# Refining a Nanobody Against a Sugar Isomerase, One Trial at a Time

The target is D-lyxose ketol-isomerase from an unclassified member of the Planctomycetota. The chosen site is mostly a sheet of strands, and it poses a mixed chemical problem. Much of it is greasy and aromatic, which rewards close packing, yet acidic side chains sit among the hydrophobic ones, and the strands carry backbone polar groups that can bond with a partner. A binder has to cover the greasy parts without leaving the polar ones unsatisfied.

The structures and outcomes described here all came from a predictive model, and none has been tested at the bench.

Target sequence: MKRKGIVRSNADFYAPDGTFNQDAAKKAYYDLMAYHGYPPYDSLKEVLWVLDFAVGRFTDVGMGGVFWLNEWVEPGNYGYLGHEIFLLPGQMIPEHWHLKHENIPPKMEGWHCRYGETILFAEGEVSPDAETIIPASELKFTTCRNVQRVLPGQVGKLGKPEAPHFQVAGPEGAIVSEYASYHSMDALRFRNPDIKLG

The binder is a nanobody, and residues are numbered sequentially along each chain.

Starting nanobody sequence: QVQLVESGGGLVQAGGSLRLSCAASGSNFRLSNGGWYRQAPGKQRELVAAISSLGRTYYADSVKGRFTISRDNAKNTVYLQMNSLKPGDTAVYYCNLIGPVGPLFLDYWGQGTQVTVSS

Co-folded model of the target and the binder:
């Protein structure tokens, strides 16, 4: 499959009334998997989810994901997450952070790029071309400008607990394995106030 | 969309046994973490036993050695086998599941089943 087979326009993901087309989004992520040679496990048909963060700009701000596991058995002892992230070319996961929630510590995260490129944004020294990477439609909802490019076989990481961060896929998209501590939905915060997860 | 149906509660004499069942529908049960909580009158709800999606277990100290949590993914069911019951085990027992629904991890509770242990 040539690279143009994974490039989409935003209109491809919405009905005329603005309703997000989940099937079109899933199809695009299956095409991304085929483009990179990611194995299309049968279980993906049951567990793959897609999200436009309710902002109607899927090609700029959106993701596909799989939660392989999110283990929490003994309060305060340990917890861990296995998560796969799928991003179309130039697609952004919006700026967010994870707080402490009850006895669940703030989520710590590592991102293993399997295919393509994920570009991590964090606090720190401003990278010269940072704003040119960020989709214009989401730029005003970002503060992180320190850039780390994570190529296949490399691992990026969250620098410290509760730090704001986001990621943008490179020109061939990204498929990323996330290794993290337990994921608490109640702990999650977004910079963009318009975002809804469901 | 996830529904939990508890069963197996009732009245039992001290030293007896009961088996609680929690049948789940409409969810990714295999990927969910499960648990049993209990609440006695005038007390806060407390975790009794938990079982992760991978089968790791936890027990409150007050029930270790007497209670066994298990799961059957083919039947979408979590069980609590309660042996050597004591009057202090009297409570409403609630099944809980936490698991993925799309991009979310959601917390579901059953309606509760009464367990009464008479001396």
């Amino acid at each position: 499959m040539k690279r143009k087979g994974i490039v989409r326009s935003n209109a491809d993901f919405y009905a005329p009334d603005g309703t997000f087309n989940q099937d079109a989004a899933k199809k695009a992520y299956y095409d991304l998997m085929a483009y990179h040679g990611y194995p299309p496990y049968d279980s993906l048909k049951e567990v793959l989810w897609v999200l436009d963060f309710a902002v109607g700009r899927f090609t700029d701000v959106g993701m596909g994901g799989v939660f392989w596991l999110n283990e929490w058995v003994e309060p305060g002892n340990y917890g861990y997450l296995g998560h796969e992230i799928f991003l179309l070319p130039g697609q952004m996961i919006p700026e967010h952070w994870h707080l402490k929630h009850e006895n669940i510590p703030p989520k710590m995260e590592g991102w293993h790029c399997r295919y393509g490129e994920t570009i991590l944004f964090a606090e720190g020294e401003v990278s010269p071309d940072a704003e040119t990477i960020i989709p214009a439609s989401e730029l005003k909802f970002t503060t992180c400008r320190n850039v780390q490019r994570v190529l296949p076989g490399q691992v990026g990481k969250l620098g410290k607990p509760e730090a704001p961060h986001f990621q943008v896929a490179g020109p061939e998209g990204a498929i990323v394995s996330e290794y993290a501590s337990y994921h608490s939905m109640d702990a999650l915060r977004f910079r963009n106030p318009d975002i809804k997860l469901g | 969309q996830v529904q939990l149906v508890e069963s197996g509660g009732g009245l039992v004499q001290a030293g007896g046994s009961l088996r609680l069942s929690c049948a789940a529908s409409g969810s990714n049960f295999r990927l969910s973490n499960g648990g049993w909580y209990r609440q006695a009158p005038g007390k806060q709800r407390e975790l009794v036993a938990a079982i992760s999606s991978l089968g790791r277990t936890y027990y409150a100290d007050s029930v270790k050695g007497r209670f066994t949590i298990s799961r059957d993914n083919a039947k979408n069911t979590v069980y609590l086998q309660m042996n050597s019951l004591k009057p202090g085990d009297t409570a409403v027992y609630y099944c809980n599941l936490i698991g993925p629904v799309g991009p979310l991890f959601l917390d579901y509770w059953g309606q509760g089943t009464q367990v009464t242990v008479s001396s």

In the starting model, the binder's Asn33, in the first binding loop (CDR1), hydrogen-bonded to the backbone of the target's Asn70. In the second loop (CDR2), Ser52, Ser53 and Leu54 engaged the target's Glu71, while Arg56 lay against its Val73. Leu47, in the framework, covered the target's Pro75. In the third loop (CDR3), Pro103 met the target's Trp49 and Leu51, Leu104 met Leu197, and Phe105 sat among Phe67, Asn70 and His183. This design was the first reference, the best design so far, against which each trial was compared.

## Trial 1: serine 52 to arginine, arginine 56 to tyrosine

Serine 52 to arginine with arginine 56 to tyrosine — predicted effect: strongly unfavorable for binding. The reference stayed as it was. In it, the binder's Ser52 hydrogen-bonded to the target's Glu71, and Arg56 packed against Val73. The model could not place the variant reliably, so its new contacts cannot be read. A positive charge at 52 should suit Glu71, so bulk may have been the difficulty there, but the trial does not separate the two substitutions.

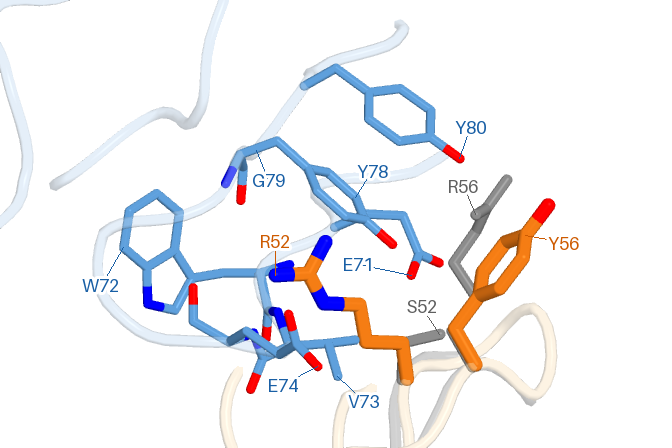
Serine 52 to arginine and arginine 56 to tyrosine, laid onto the earlier design's pose, with old side chains in gray, new ones in orange and target residues, including Glu71, Val73 and Tyr80, in blue. Dashes in these pictures mark polar contacts in a single prediction; the text goes by what most predictions agree on, which may be fewer bonds.

## Trial 2: serine 53 to asparagine, arginine 56 to phenylalanine

The pair serine 53 to asparagine and arginine 56 to phenylalanine, set against the reference, underperformed it by a wide margin in the predictions. It was not carried forward. The binder's Ser53 had hydrogen-bonded to the target's Glu71, and Arg56 had covered Val73. Again no dependable pose emerged. Phenylalanine could still offer a greasy surface to Val73, but it removed a positive charge from the neighborhood of an acidic residue, which may have contributed.

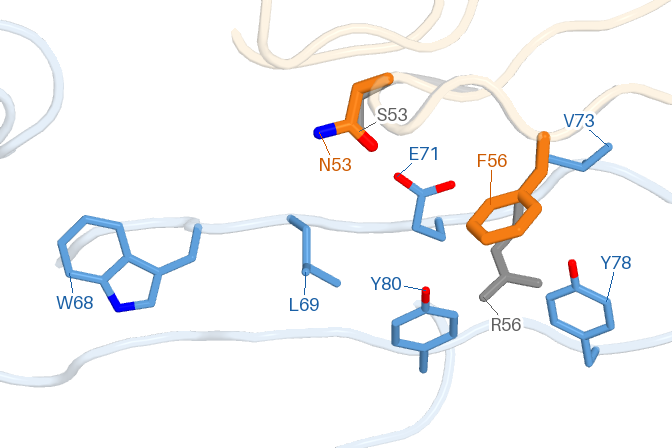
Serine 53 to asparagine and arginine 56 to phenylalanine, laid onto the earlier design's pose, near the target's Trp68, Leu69, Glu71, Val73 and Tyr80.

## Trial 3: leucine 31 to arginine, serine 53 to glutamine

In the variant with leucine 31 to arginine and serine 53 to glutamine, predicted recognition of the target was improved over the reference, and this variant became the new reference. The binder's Leu31 had made only slight contact with the target. Arg31 packed on Val47 and hydrogen-bonded to the backbone of Trp68. Gln53 gave up serine's bond to Glu71 but bonded to the backbone of Trp68 and Asn70 and rested on Leu69. The binder's unchanged Arg56 also gained a salt bridge with Glu71. Longer polar side chains probably reached strand backbone that the originals could not.

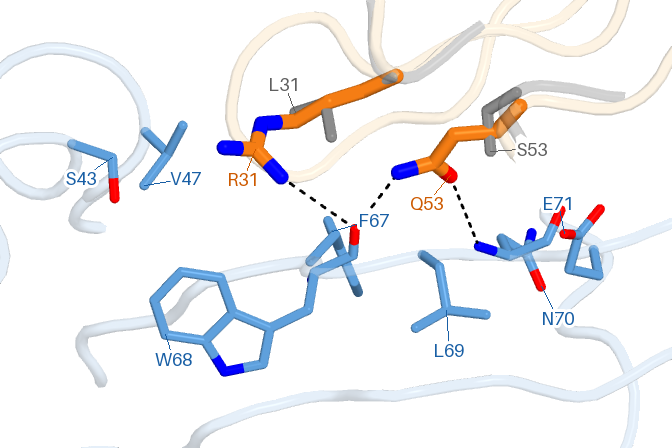
Leucine 31 to arginine and serine 53 to glutamine, near the target's Val47, Trp68, Leu69, Asn70 and Glu71.

## Trial 4: leucine 104 to isoleucine, phenylalanine 105 to tyrosine

With leucine 104 to isoleucine and phenylalanine 105 to tyrosine in the sequence, affinity was predicted to be about unchanged, and the reference was kept. The binder's Ile104 held leucine's contact with the target's Leu197 and added Met185. Tyr105 kept Phe67 and Asn70 but lost the contacts phenylalanine had made with His183 and Met185. Arg31 also lost its bond to the backbone of Trp68. These gains and losses may simply have offset one another.

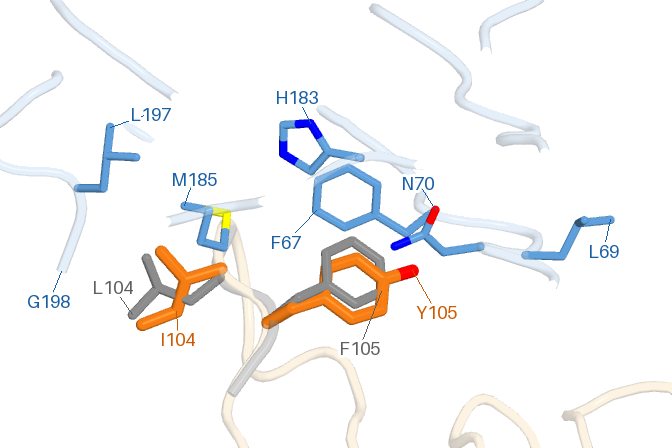
Leucine 104 to isoleucine and phenylalanine 105 to tyrosine, near the target's Phe67, Asn70, His183, Met185 and Leu197.

## Trial 5: proline 103 to alanine, leucine 104 to valine

Scoring of proline 103 to alanine together with leucine 104 to valine placed the variant above the reference in predicted binding, and it became the new reference. The binder's Ala103 still packed on the target's Trp49 and Leu51, as proline had. Val104 kept Leu197 and added Met185. Smaller hydrophobic side chains may have settled more easily against this greasy patch, though the trial cannot say which of the two mattered more.

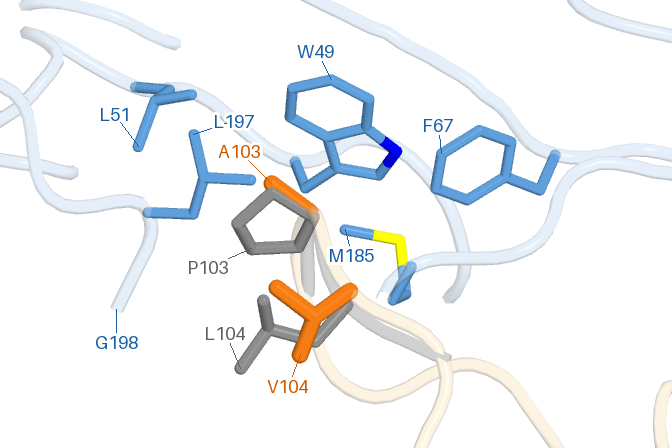
Proline 103 to alanine and leucine 104 to valine, near the target's Trp49, Leu51, Met185 and Leu197.

## Trial 6: serine 52 to tyrosine, proline 100 to tyrosine

Honestly, the mutant with serine 52 to tyrosine and proline 100 to tyrosine looked like a large step backward in the predictions, and the reference stood. The binder's Ser52 had both bonded to and packed against the target's Glu71, while Pro100 had only grazed Phe67. The model found no reliable arrangement for the variant. Tyrosine is far larger than serine, and crowding at 52 is a plausible cause, but the change at 100 may have shared in it.

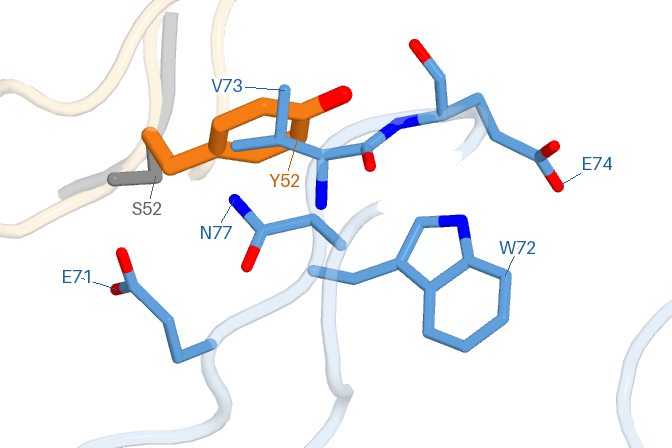
Serine 52 to tyrosine, laid onto the earlier design's pose, near the target's Glu71, Trp72, Val73 and Glu74.

## Trial 7: threonine 57 to isoleucine, tyrosine 58 to asparagine

Threonine 57 to isoleucine with tyrosine 58 to asparagine — predicted effect: favorable for binding. The variant became the new reference. The binder's Thr57 had scarcely met the target's Val73, and Ile57 made no lasting contact. Tyr58 had packed on Val73, Glu74 and Pro75; Asn58 kept Pro75 and hydrogen-bonded to the backbone of Val73. Elsewhere, the binder's Asn33 gained a bond to the backbone of Trp72 and packed on that residue, as did Ile98. Asparagine's polar side chain probably suited the exposed strand backbone better than a bulky ring.

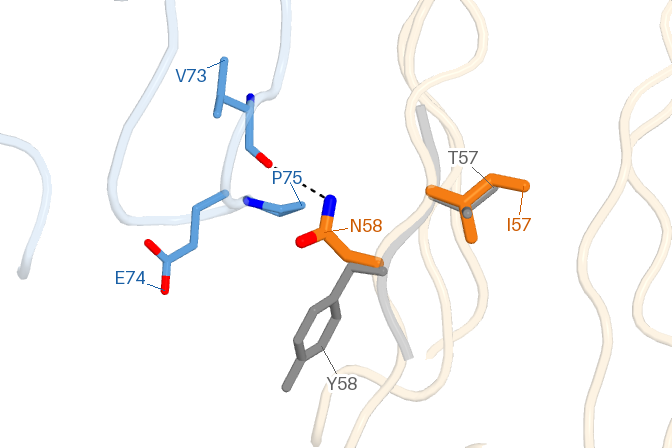
Threonine 57 to isoleucine and tyrosine 58 to asparagine, near the target's Val73, Glu74 and Pro75.

## Trial 8: asparagine 58 to serine, phenylalanine 105 to tryptophan

The pair asparagine 58 to serine and phenylalanine 105 to tryptophan, set against the reference, was predicted to fall far short of it, and was dropped. The binder's Ser58 touched the target's Glu74 but lost asparagine's bond to the backbone of Val73 and its contact with Pro75. Trp105 kept Phe67, Asn70 and Met185 but lost Leu81 and His183. Arg56 gained a bond to Tyr80, while Asn33 lost its contacts with Trp72 and Leu47 its packing on Pro75. Serine may have been too short to replace asparagine.

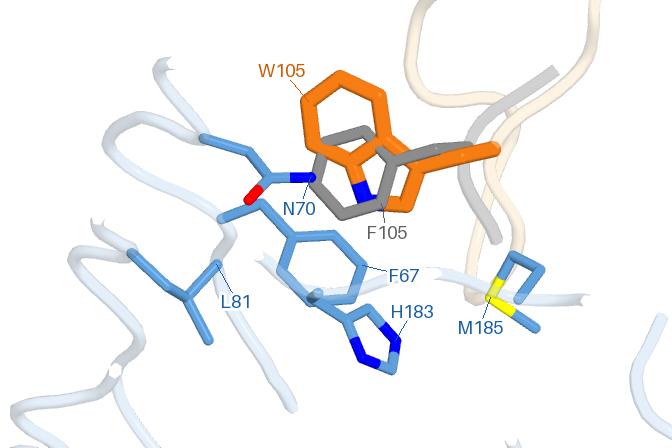
Phenylalanine 105 to tryptophan, near the target's Phe67, Asn70, Leu81, His183 and Met185.

## Trial 9: arginine 31 to glutamine, asparagine 33 to serine

In the variant with arginine 31 to glutamine and asparagine 33 to serine, predicted recognition of the target was much poorer than in the reference, which was retained. The binder's Gln31 still packed on the target's Val47, but its bond moved from the backbone of Trp68 to that of Phe67. Ser33 held no lasting contact, whereas Asn33 had bonded to the backbone of Asn70 and Trp72. Ala50 and Ser52 also came away from Trp72, and Leu47 from Pro75, though Arg56 gained a bond to Tyr80. Serine's short side chain probably could not span the gap.

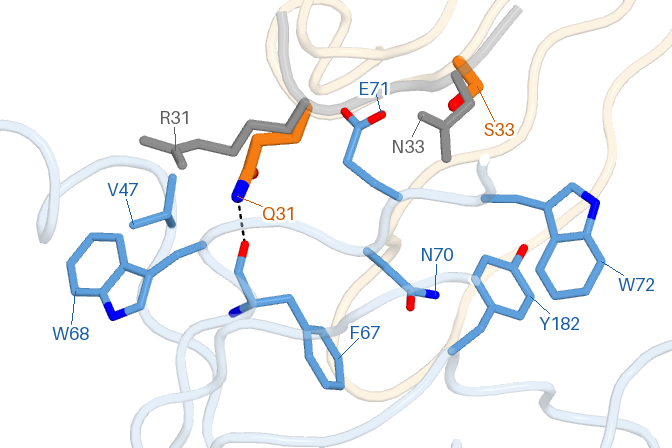
Arginine 31 to glutamine and asparagine 33 to serine, near the target's Val47, Phe67, Trp68, Asn70 and Trp72.

## Trial 10: arginine 31 to threonine, glutamine 53 to valine

With arginine 31 to threonine and glutamine 53 to valine in the sequence, affinity was predicted to be much lower, and the reference remained. The binder's Thr31 only brushed the target's Val47, and Val53 only brushed Glu71, so both bonds to the backbone of Trp68 vanished. Leu54 gained packing on Leu69 and Arg56 a bond to Tyr80, but Asn33 lost its contacts with Trp72 and Leu47 its contact with Pro75. Valine's side chain cannot hydrogen-bond, which probably accounts for part of the loss.

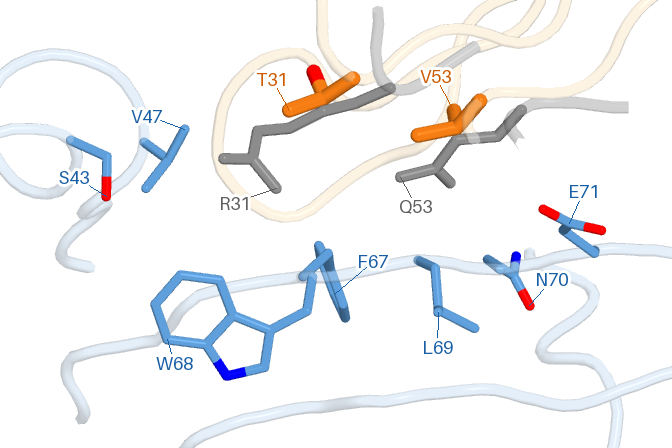
Arginine 31 to threonine and glutamine 53 to valine, near the target's Val47, Phe67, Trp68, Leu69 and Glu71.

## Trial 11: arginine 31 to leucine, arginine 56 to proline

Scoring of arginine 31 to leucine together with arginine 56 to proline placed the variant far below the reference in predicted binding, and it was set aside. The binder's Arg31 had packed on the target's Val47 and bonded to the backbone of Trp68; Arg56 had paired with Glu71 and packed on Val73. No trustworthy pose was found for the replacements. Both are uncharged, so the lost salt bridge with Glu71 is a likely contributor.

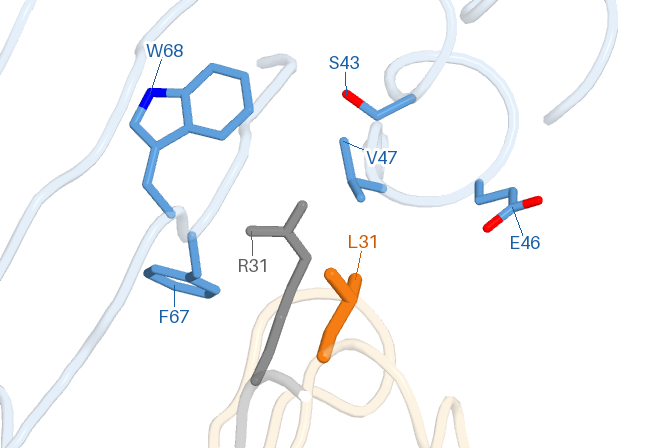
Arginine 31 to leucine, near the target's Ser43, Glu46, Val47, Phe67 and Trp68.

## Trial 12: arginine 56 to asparagine, phenylalanine 105 to histidine

Honestly, the mutant with arginine 56 to asparagine and phenylalanine 105 to histidine looked like a large step backward in the predictions. The reference held. The binder's Phe105 had been surrounded by the target's Phe67, Asn70, Leu81, His183 and Met185, and Arg56 had paired with Glu71. The variant's pose was too uncertain to interpret. Asparagine is polar but uncharged, so it could not have restored the salt bridge; histidine's part remains unresolved.

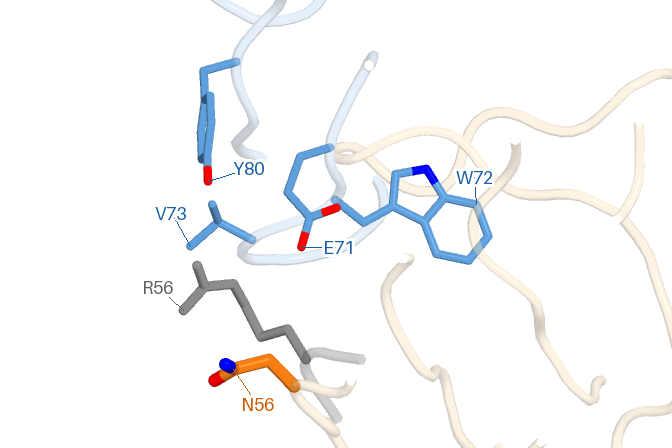
Arginine 56 to asparagine, laid onto the earlier design's pose, near the target's Glu71, Trp72, Val73 and Tyr80.

## Trial 13: asparagine 33 to histidine, valine 104 to phenylalanine

Asparagine 33 to histidine with valine 104 to phenylalanine — predicted effect: strongly unfavorable for binding. The reference was unchanged. The binder's His33 retained only a trace of contact with the target's Trp72. Phe104 kept Met185 and Leu197 and added Gly198, yet the whole pose shifted, and Leu47, Ala50 and Ser52 lost packing on Pro75 or Trp72. Extra bulk at one or both positions may have pushed the binder out of place.

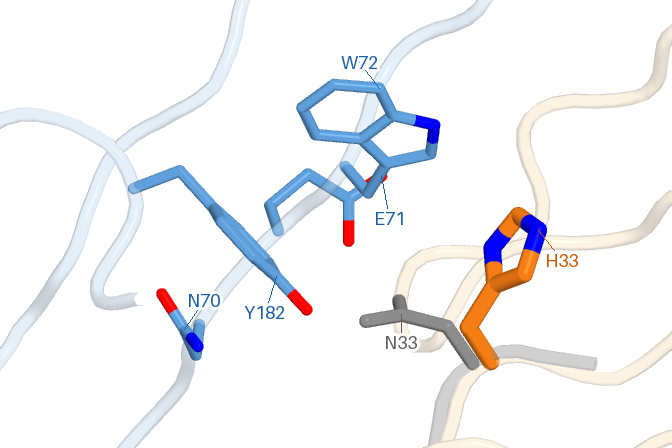
Asparagine 33 to histidine, near the target's Asn70, Glu71, Trp72 and Tyr182.

## Trial 14: asparagine 33 to lysine, arginine 56 to tyrosine

The pair asparagine 33 to lysine and arginine 56 to tyrosine, set against the reference, underperformed it by a wide margin in the predictions and went no further. The binder's Lys33 barely met the target's Trp72. Tyr56 still packed on Val73 and added packing and a hydrogen bond with Tyr80, and Gln53 gained a bond from its backbone to Glu71. Against that, the salt bridge to Glu71 was gone, as were Leu47's contact with Pro75 and those of Ala50 and Ser52 with Trp72. Neutral tyrosine probably could not make up for arginine's charge.

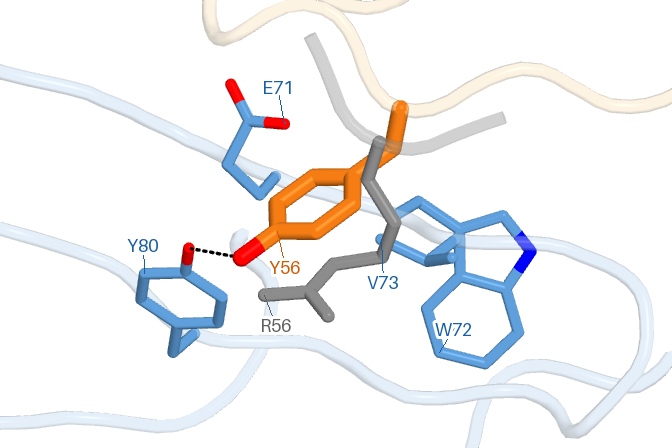
Arginine 56 to tyrosine, near the target's Glu71, Trp72, Val73 and Tyr80.

## Trial 15: asparagine 96 to glycine, phenylalanine 105 to tyrosine

In the variant with asparagine 96 to glycine and phenylalanine 105 to tyrosine, predicted recognition of the target was much poorer than in the reference, which stayed in place. The binder's Asn96 had made only marginal contact with the target's Trp72, while Phe105 had sat in its full greasy surround. No dependable pose was available. The contacts do not explain so large a drop, especially as tyrosine at 105 had been roughly neutral in Trial 4, in a different background and with a different partner.

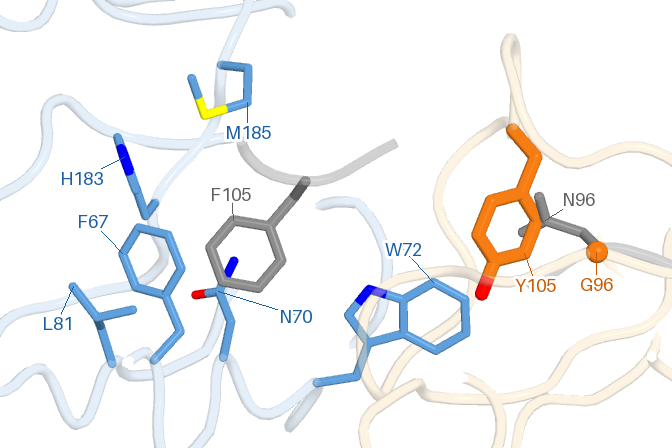
Asparagine 96 to glycine and phenylalanine 105 to tyrosine, laid onto the earlier design's pose, near the target's Phe67, Asn70, Trp72, Leu81 and His183.

## Trial 16: arginine 56 to aspartate, valine 104 to methionine

With arginine 56 to aspartate and valine 104 to methionine in the sequence, affinity was predicted to be much lower, and the reference was kept. The binder's Arg56 had paired with the target's Glu71, and Val104 had packed on Met185 and Leu197. The variant gave no reliable pose. Aspartate would have set a negative charge near Glu71, and repulsion is a reasonable suspicion, though methionine's share is unknown.

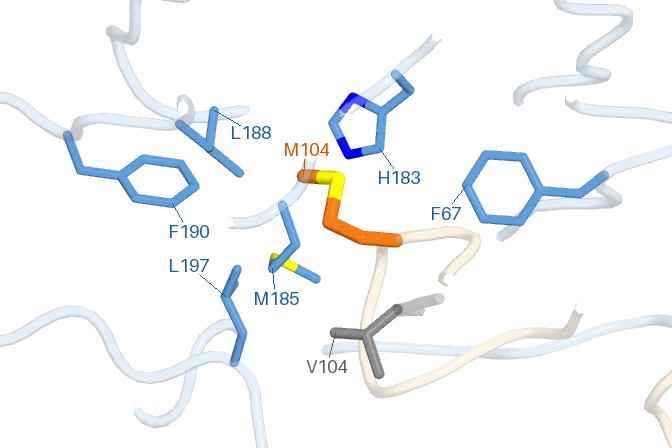
Valine 104 to methionine, near the target's Phe67, His183, Met185, Leu188 and Leu197.

## The best design

The best design overall was the variant from Trial 7. It combined arginine 31, glutamine 53, isoleucine 57, asparagine 58, alanine 103 and valine 104, and was predicted to bind far better than the starting nanobody.

Final nanobody sequence: QVQLVESGGGLVQAGGSLRLSCAASGSNFRRSNGGWYRQAPGKQRELVAAISQLGRINYADSVKGRFTISRDNAKNTVYLQMNSLKPGDTAVYYCNLIGPVGAVFLDYWGQGTQVTVSS

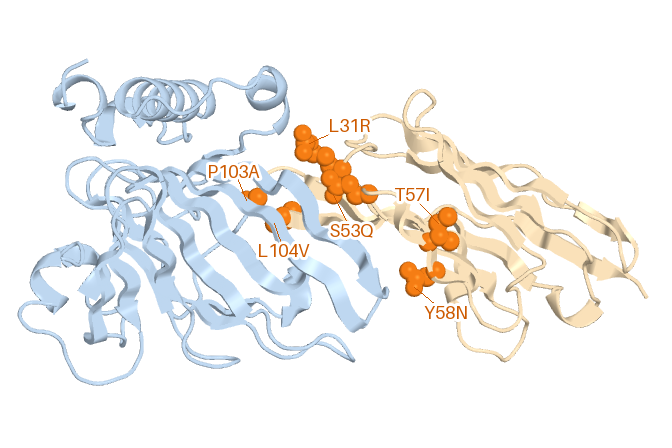
The whole final complex, with the target in pale blue, the binder in pale orange and the side chains that differ from the start shown as orange spheres.

## What this target wants from a binder

The predictions favored polar side chains with enough reach along the target's strand backbone. At 31, arginine was preferred, and glutamine, threonine and leucine all appeared in variants that fared far worse. At 53, glutamine did well where asparagine and valine did not. Asparagine was favored at 33, over serine, histidine and lysine, and at 58, over serine.

Facing the target's Glu71, the predictions favored keeping arginine at 56. Tyrosine, phenylalanine, proline, asparagine and aspartate all coincided with large losses, though always alongside a second substitution. Serine suited 52, where arginine and tyrosine, both much larger, accompanied similar losses.

On the greasy side, the predictions favored compact residues: alanine at 103, against the target's Trp49 and Leu51, and valine at 104, against Met185 and Leu197. Isoleucine at 104 was tolerable, while phenylalanine and methionine came with large losses. At 105, phenylalanine remained the safest choice; tryptophan and histidine fared badly in combination, and tyrosine gave mixed results.

The things to avoid, then, are bulk at 52, loss of positive charge at 56, and short or purely greasy side chains where the target's backbone offers a hydrogen bond. Because every trial changed two residues at once, these are leanings for single positions, not isolated effects.